The antibody Fv covered a patch of strands and loops on the RecA/RadA recombinase from Veillonella, where tyrosine, valine, leucine and alanine side chains lay beside polar and acidic ones.

Target sequence: MATYVNKGETVTFTATEAVAYGNVVAFATRIGVALENIPAGGSGTVGITGVYEIQAKASDKMAVGDAVYWSKTNKEITITADGNTPAGIAVSDKAAATAGVVAVKIG

Starting Fv: VH: EVTLKESGPALVKPTQTLTLTCTFSGFSFDGYLSLIGWIRQPPGKALEWLANIWGNDRKTYNPSLKNRLTISKDTSKNQVVLTMTNMDPVDTATYYCARDRLASFAVWGQGTMVTVSS VL: DIQMTQSPSSLSASVGDRVTITCLASEDIIGNLAWYQQKPGKAPKLLIYAASYLQSGVPSRFSGSGSGTDYTLTISSLQPEDFATYYCQQMGPSSWTFGGGTKVEIK

Backbone model:
């Protein structure tokens, strides 16, 4: 049995350290994007669906459909899965050895 | 290609209400982190942020001007509208609209000069 | 509301000089800061986002640094096309406050 609650576009997140508006938030197996400043120890709204442009590892090549990951240490999207949080799939291309962003479908 | 263009009167008398329209194209204006903002610059002076509107209709205003500003959107026309009441000669400025990327104003309109005088 | 104090208000420099411009926020803005360049009669141009990331197409002589309340734009070797006014801006969900600007002039 199930009851509809909402579209599943956001969650309430309690931050252990301050999170800026627009920053990526890593959960156990996915990422979100902070929709407001969230103070340390406070709660705020995090977006968990949609497509976001996120800074990407300059050396990595990415193509539409690639699985991509969030490096919490380097604060960037990477193609390297090990040690990183699943972010979703790339929905734009990013050339190798080029600083820039990648569009990621999260969720 | 993302484009924005400001339109409105070039001359406004003191006490009148200014209405400016930002017509945009080249992106979807929806969701929680997509926004268009208004910024002004008096001749020879600093940039001053006025207001933001998000695709989900969230709005924020410069607190020193909030009682004079209203921002709205009409997504069917690809327009954002700024209204500023009780205009004064000190409000003479170039008015810009701009679109965010990565929480920064990455794309700007060309600006429109508004002169407030008798 | 967050105040941004930018210094200096103006400076004179020669081609080849290292130029440093600072912004001080009235509270911790957690790296939510952009730098813009503006030439007379033109709209501002984004140089740096998120305190330190270079916008696409911006020369590598520009760099941003800082954290907390203190932020710096550096031009490592000033070029003739860099004589302009520079603005910082903090970006949060409640306000997007500009600094007062720094005019960089030919010595």
């Amino acid at each position: 049995m199930a009851t509809y609650v909402n579209k599943g576009e956001t969650v309430t997140f309690t931050a252990t350290e301050a999170v800026a508006y627009g920053n990526v938030v890593a959960f156990a197996t996915r990422i979100g994007v902070a929709l407001e400043n969230i103070p340390a120890g406070g709660s705020g709204t995090v977006g968990i669906t949609g497509v976001y442009e996120i800074q990407a590892k300059a050396s990595d090549k990415m193509a539409v459909g690639d699985a991509v990951y969030w490096s919490k240490t380097n604060k960037e999207i990477t193609i390297t899965a090990d040690g990183n949080t699943p972010a979703g799939i790339a929905v734009s291309d990013k050339a190798a050895a080029t600083a820039g962003v990648v569009a990621v479908k999260i969720g | 290609e993302v484009t924005l263009k400001e339109s409105g009167p070039a001359l406004v008398k003191p006490t009148q209400t200014l209405t400016l329209t930002c017509t945009f194209s080249g992106f979807s204006f929806d969701g929680y982190l997509s926004l268009i903002g208004w910024i002004r610059q008096p001749p020879g002076k600093a940039l001053e942020w006025l207001a933001n509107i998000w695709g989900n209709d969230r709005k924020t205003y410069n607190p020193s001007l909030k009682n004079r500003l209203t921002i709205s959107k009409d997504t069917s026309k690809n327009q954002v509208v700024l209204t500023m009441t009780n205009m004064d000669p000190v409000d003479t400025a170039t008015y810009y609209c701009a679109r965010d990327r990565l929480a920064s104003f990455a794309v700007w309109g060309q600006g429109t000069m508004v002169t407030v005088s008798s | 509301d967050i105040q941004m104090t930018q210094s200096p208000s103006s400076l004179s420099a020669s081609v080849g000089d290292r130029v440093t411009i600072t912004c001080l926020a009235s509270e911790d803005i957690i790296g939510n800061l952009a730098w813009y360049q503006q030439k007379p009669g033109k709209a501002p141009k984004l140089l740096i986002y998120a305190a330190s990331y270079l916008q696409s197409g911006v020369p590598s002589r520009f760099s941003g640094s800082g954290s907390g309340t203190d932020y710096t734009l550096t031009i490592s070797s000033l070029q003739p096309e860099d004589f302009a006014t520079y603005y910082c801006q903090q970006m949060g969900p409640s306000s997007w406050t500009f600094g007062g600007g720094t005019k960089v002039e030919i010595k």

All structures and binding effects described here were predicted, and none was measured. Residues are numbered sequentially along each chain, without an antibody scheme. Each candidate was made from and compared with the template, the best design up to that point.

The first candidate combined light-chain N32R and Y53D. Asn32 had grazed target Ala20, Tyr21 and Asn37, while Tyr53 rested against target Gln55. The pair was expected to reduce affinity sharply. No reliable binding pose emerged; a long arginine may have crowded the site, or aspartate may have failed to replace the ring's packing.

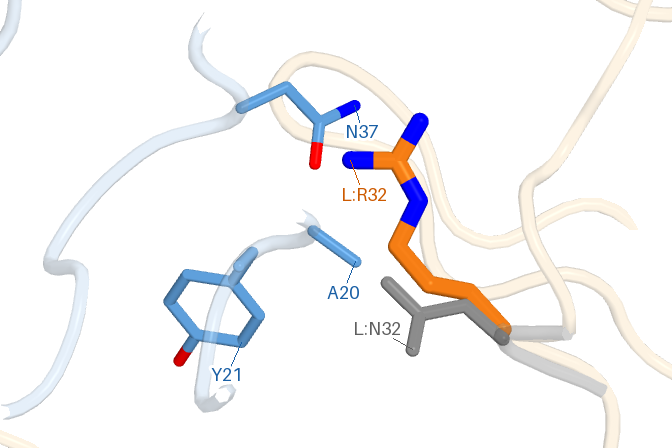
Light-chain N32R is overlaid on the template's pose near target Ala20, Tyr21 and Asn37, with the old side chain gray, the new one orange and the target's residues blue. Only one of the repeated predictions is pictured each time, with dashes for its possible hydrogen bonds; only those that persist from model to model count as bonds in the text.

Heavy-chain R58Y replaced an arginine that only brushed target Leu35. Affinity was predicted to fall. The candidate could not be placed with confidence, but a rigid ring may suit this edge less well than a flexible, positively charged side chain.

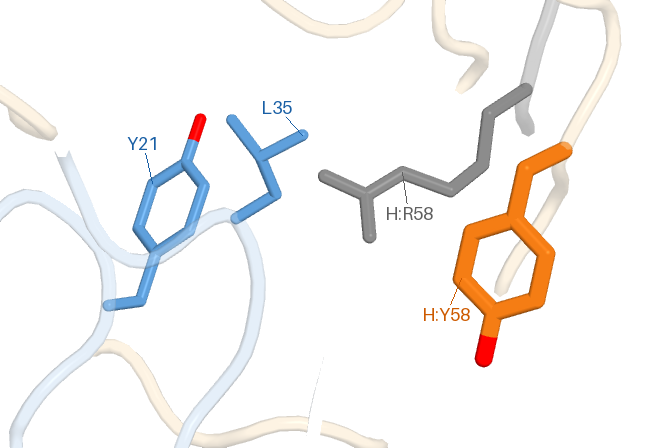
Heavy-chain R58Y is shown beside target Tyr21 and Leu35.

Heavy-chain L33W enlarged a CDR-H1 leucine nestled among target Tyr21, Val33, Leu35 and Tyr52. This edit was expected to reduce affinity greatly. The pose became uncertain, plausibly because the hydrophobic pocket had no room for tryptophan's double ring.

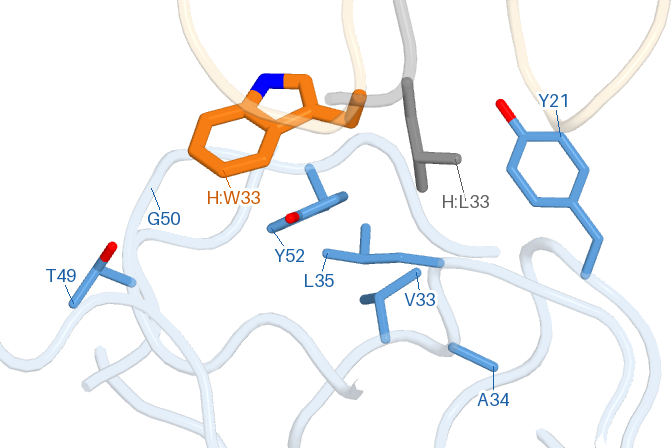
Heavy-chain L33W is shown among target Tyr21, Val33, Leu35 and Tyr52.

Heavy-chain Y32R and L33D changed that leucine together with its neighbor Tyr32, which hydrogen-bonded to target Glu9 and lay against target Thr10 and Leu35. Predicted affinity dropped steeply, and no dependable pose was found. Burying aspartate's charge among nonpolar groups would probably be costly, although the arginine may have contributed too.

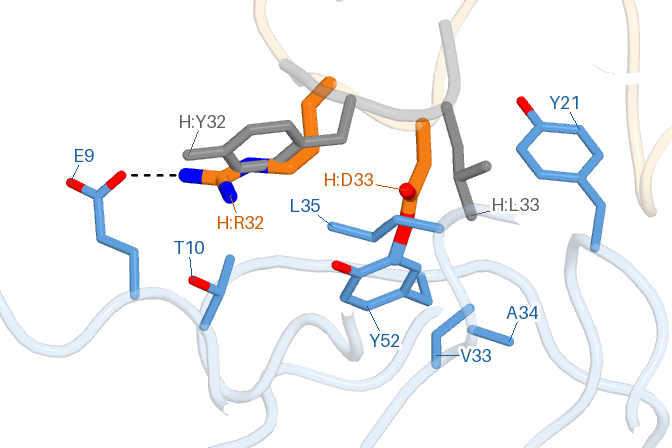
Heavy-chain Y32R and L33D appear with target Glu9, Thr10, Tyr21, Val33, Leu35 and Tyr52.

Heavy-chain Y32W altered only the tyrosine that touched target Glu9, Thr10 and Leu35. It was expected to leave affinity about the same, and was not kept. Tryptophan retained just the Leu35 contact, suggesting that the hydrogen bond to Glu9 was dispensable.

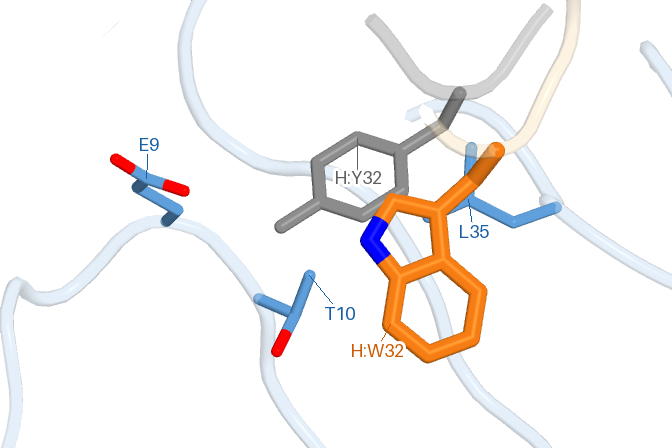
Heavy-chain Y32W is shown with target Glu9, Thr10 and Leu35.

Heavy-chain R58K returned to the CDR-H2 arginine at the fringe of target Leu35. Modelled affinity hardly moved, so arginine stayed. Lysine made no lasting contact with the target, yet was tolerated where tyrosine was not, perhaps because it preserved charge and flexibility.

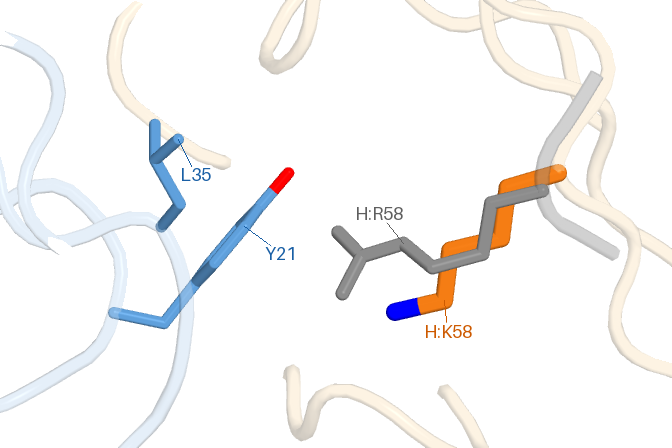
Heavy-chain R58K appears near target Tyr21 and Leu35.

Light-chain I30L reshaped a CDR-L1 side chain that leaned on target Ala20. The edit was expected to enhance affinity, and this candidate became the template. Leucine reached target Ala18 and Asn37 as well as Ala20, while heavy-chain Tyr32 added packing against target Glu9. Leucine branches one carbon farther from the backbone than isoleucine, which may have fitted these target loops better.

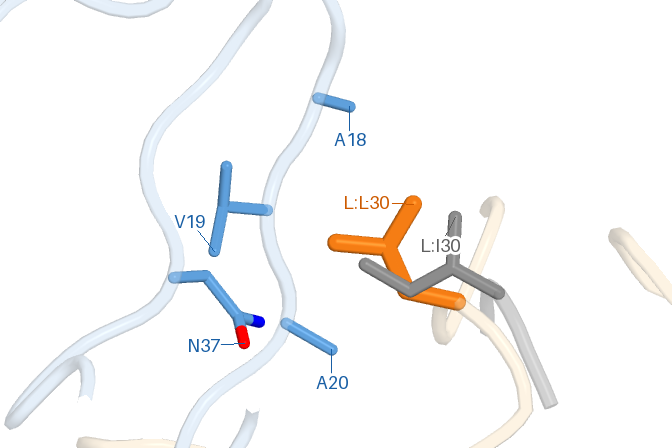
Light-chain I30L is shown with target Ala18, Val19, Ala20 and Asn37.

Heavy-chain Y32L and L33G replaced the tyrosine lying on target Glu9, Thr10 and Leu35 and the leucine in the hydrophobic pocket. A large loss of affinity was predicted, with no trustworthy pose. Glycine has no side chain and probably left the pocket empty, though its effect was not separated from that of Y32L.

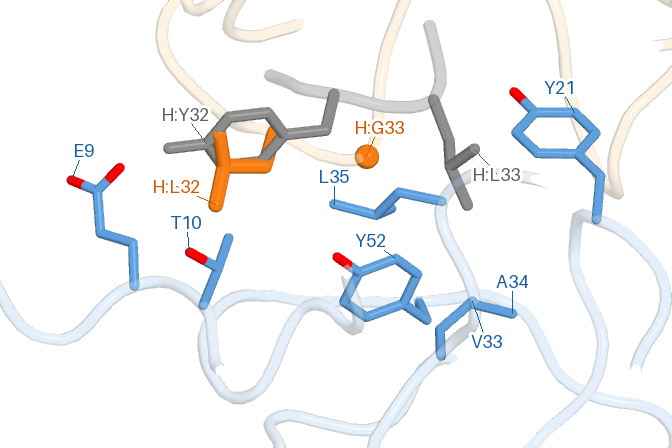
Heavy-chain Y32L and L33G appear with target Glu9, Thr10, Tyr21, Val33, Leu35 and Tyr52.

Heavy-chain L33W was then tried on the template carrying light-chain Leu30, again replacing the leucine among target Tyr21, Val33, Leu35 and Tyr52. As before, it was expected to reduce affinity severely, and the pose was unresolved. Together with the aspartate and glycine candidates, this suggested a pocket suited to a medium-sized nonpolar residue.

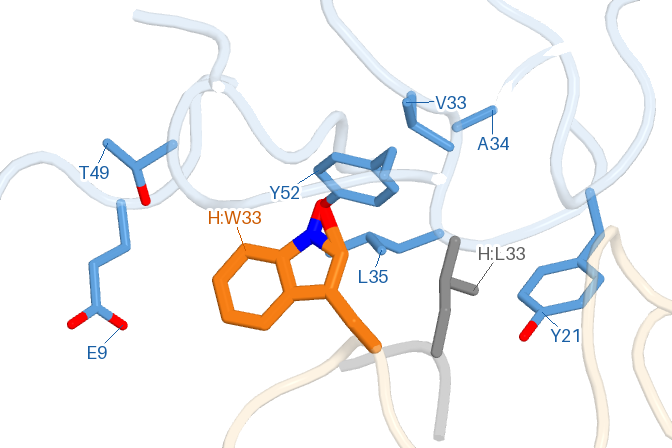
Heavy-chain L33W appears with target Glu9, Tyr21, Val33, Leu35 and Tyr52.

The next candidate paired heavy-chain Y32P and T60S. Tyr32 still touched target Glu9, Thr10 and Leu35, whereas Thr60 in CDR-H2 had no regular target partner. Predicted affinity rose, and both edits entered the template. Proline kept only the Leu35 contact, Ser60 made no stable one, and light-chain framework Tyr49 gained a hydrogen bond to target Gln55. Proline may have stiffened the loop bearing heavy-chain Leu33, but neither edit was tested alone.

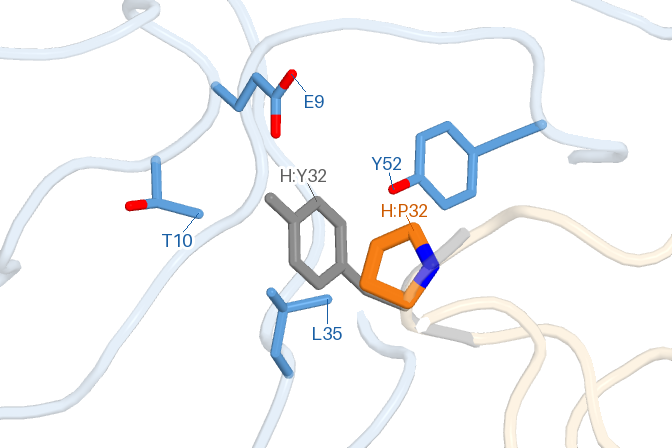
Heavy-chain Y32P is shown with target Glu9, Thr10, Leu35 and Tyr52.

Heavy-chain N56D came with light-chain G92S. Asn56 in CDR-H2 had no persistent target contact, and Gly92 in CDR-L3 skimmed target Tyr21. Together the edits were expected to enhance affinity, and both were carried forward. Asp56 likewise lacked a partner and Ser92 just reached target Asn37, but heavy-chain Trp54 now packed against target Tyr21, its hydrogen-bond partner from the start. The benefit may therefore have been indirect.

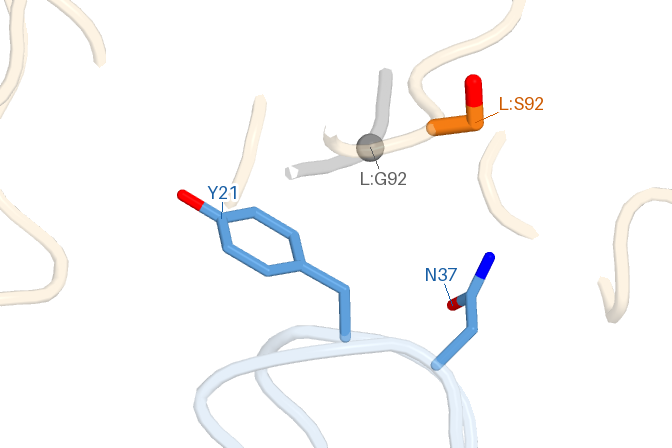
Light-chain G92S is shown near target Tyr21 and Asn37.

Light-chain M91S shortened a CDR-L3 methionine that did not consistently touch the target. The prediction was for enhanced affinity, so serine joined the template. It had no steady partner either, leaving the gain unexplained by contacts. A smaller residue might have let the neighboring loops settle more comfortably.

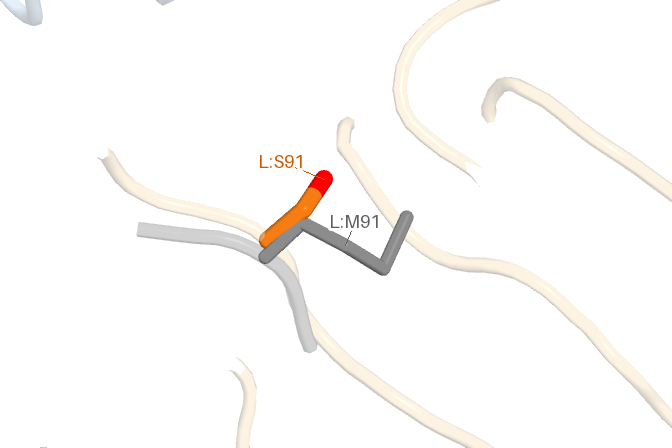
Light-chain M91S is shown with no target residue close enough to draw.

Heavy-chain L102I and light-chain L30I exchanged two leucines for isoleucines. The first, in CDR-H3, had pressed against target Glu53 and Val101, and the second now lay on target Ala18 and Ala20. Computed affinity fell far below the template's. Ile102 scarcely reached its partners, while Ile30 kept both of its own. Looser CDR-H3 packing was a likely cause, but L30I also undid an earlier favorable edit, so both may have mattered.

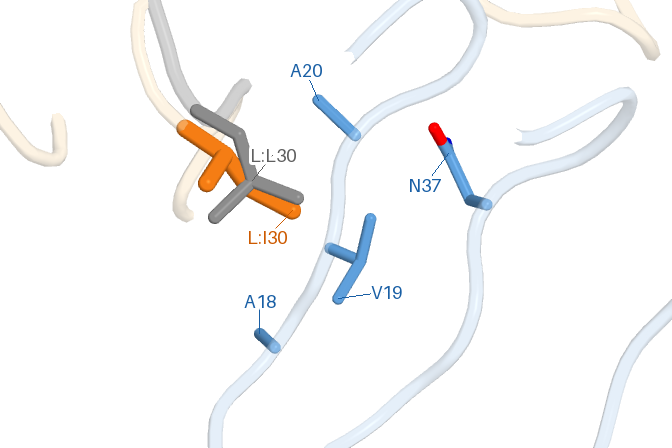
Light-chain L30I appears with target Ala18, Val19, Ala20 and Asn37.

Light-chain N32W replaced an asparagine that by now hydrogen-bonded to the backbone of target Tyr21. It was expected to reduce affinity substantially. Tryptophan kept that bond and added packing on target Gly22, but contacts shifted elsewhere. Heavy-chain Leu102 lost target Val101, light-chain Leu30 lost target Ala18, light-chain Pro93 traded target Glu36 for Asn37, and heavy-chain Arg101 gained packing on target Glu53. The bulky ring probably nudged the whole Fv out of its better fit.

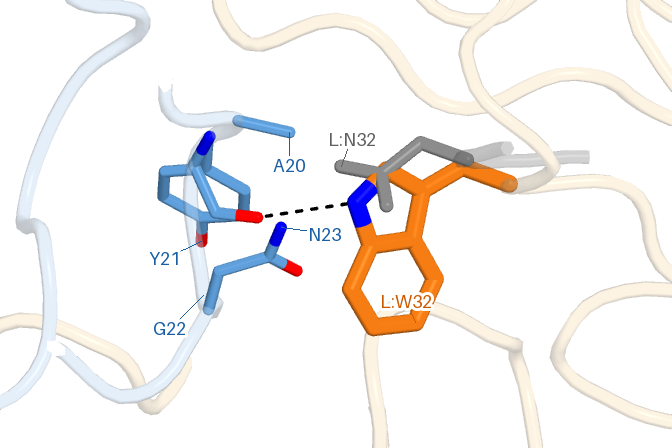
Light-chain N32W is shown with target Ala20, Tyr21, Gly22 and Asn23.

Light-chain S92G reverted the serine that lightly touched target Asn37. Expected affinity was essentially unchanged, and the template kept serine. Glycine brushed target Tyr21 instead, and heavy-chain Arg58 lost a hydrogen bond it had come to make with the backbone of target Leu35. This hinted that heavy-chain N56D had supplied the earlier joint gain, although light-chain M91S had since changed the surroundings.

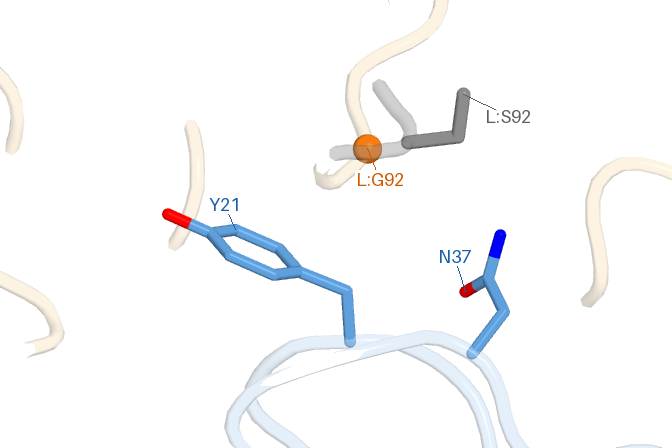
Light-chain S92G appears near target Tyr21 and Asn37.

Heavy-chain A103V and light-chain W96V both lay by target Tyr21, which the alanine packed against and the tryptophan only grazed. The combination was expected to reduce affinity and was set aside. Val103 still met Tyr21, while Val96 had no stable target contact. Crowding by the first valine or a cavity left by the second could have been responsible.

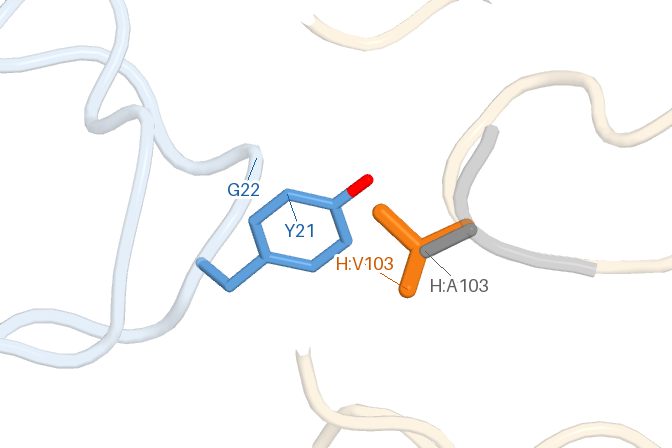
Heavy-chain A103V is shown beside target Tyr21 and Gly22.

The best design overall was the template established with light-chain M91S. It also carried light-chain I30L and G92S and heavy-chain Y32P, N56D and T60S. Its interface was modelled with confidence, and the combined edits were expected to enhance affinity greatly over the start.

Final Fv: VH: EVTLKESGPALVKPTQTLTLTCTFSGFSFDGPLSLIGWIRQPPGKALEWLANIWGDDRKSYNPSLKNRLTISKDTSKNQVVLTMTNMDPVDTATYYCARDRLASFAVWGQGTMVTVSS VL: DIQMTQSPSSLSASVGDRVTITCLASEDILGNLAWYQQKPGKAPKLLIYAASYLQSGVPSRFSGSGSGTDYTLTISSLQPEDFATYYCQQSSPSSWTFGGGTKVEIK

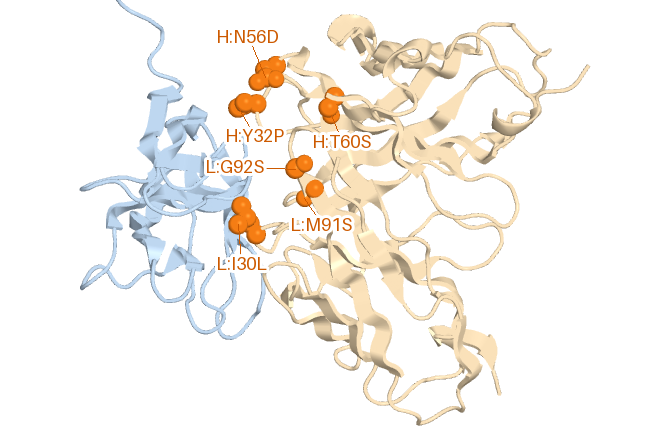
The whole final complex is shown with the target pale blue, the binder pale orange and the side chains that differ from the start as orange spheres.

The predictions favored a binder that surrounded target Tyr21 and filled the adjoining hydrophobic pocket with a leucine at heavy-chain position 33. Heavy-chain Trp54 and Ala103 and light-chain Pro93 packed around that tyrosine, with Trp54 also hydrogen-bonding to it and the compact light-chain Asn32 bonding to its backbone. At target Glu53, heavy-chain Arg101 supplied a salt bridge and Leu102 supplied packing, while light-chain Tyr49 and Tyr53 met target Gln55. Leucine was preferred to isoleucine at light-chain position 30, and serine to methionine at light-chain position 91. Heavy-chain position 32 accepted tyrosine, tryptophan or proline, each touching target Leu35.

The predictions disfavored tryptophan at heavy-chain position 33 or light-chain position 32, and tyrosine at heavy-chain position 58. Less certainly, since these edits came in pairs, they argued against charging or emptying the pocket, adding charges at light-chain positions 32 and 53, placing beta-branched residues at heavy-chain positions 102 and 103, and shrinking light-chain Trp96. Across this site, they favored side chains of closely matched shape over added bulk.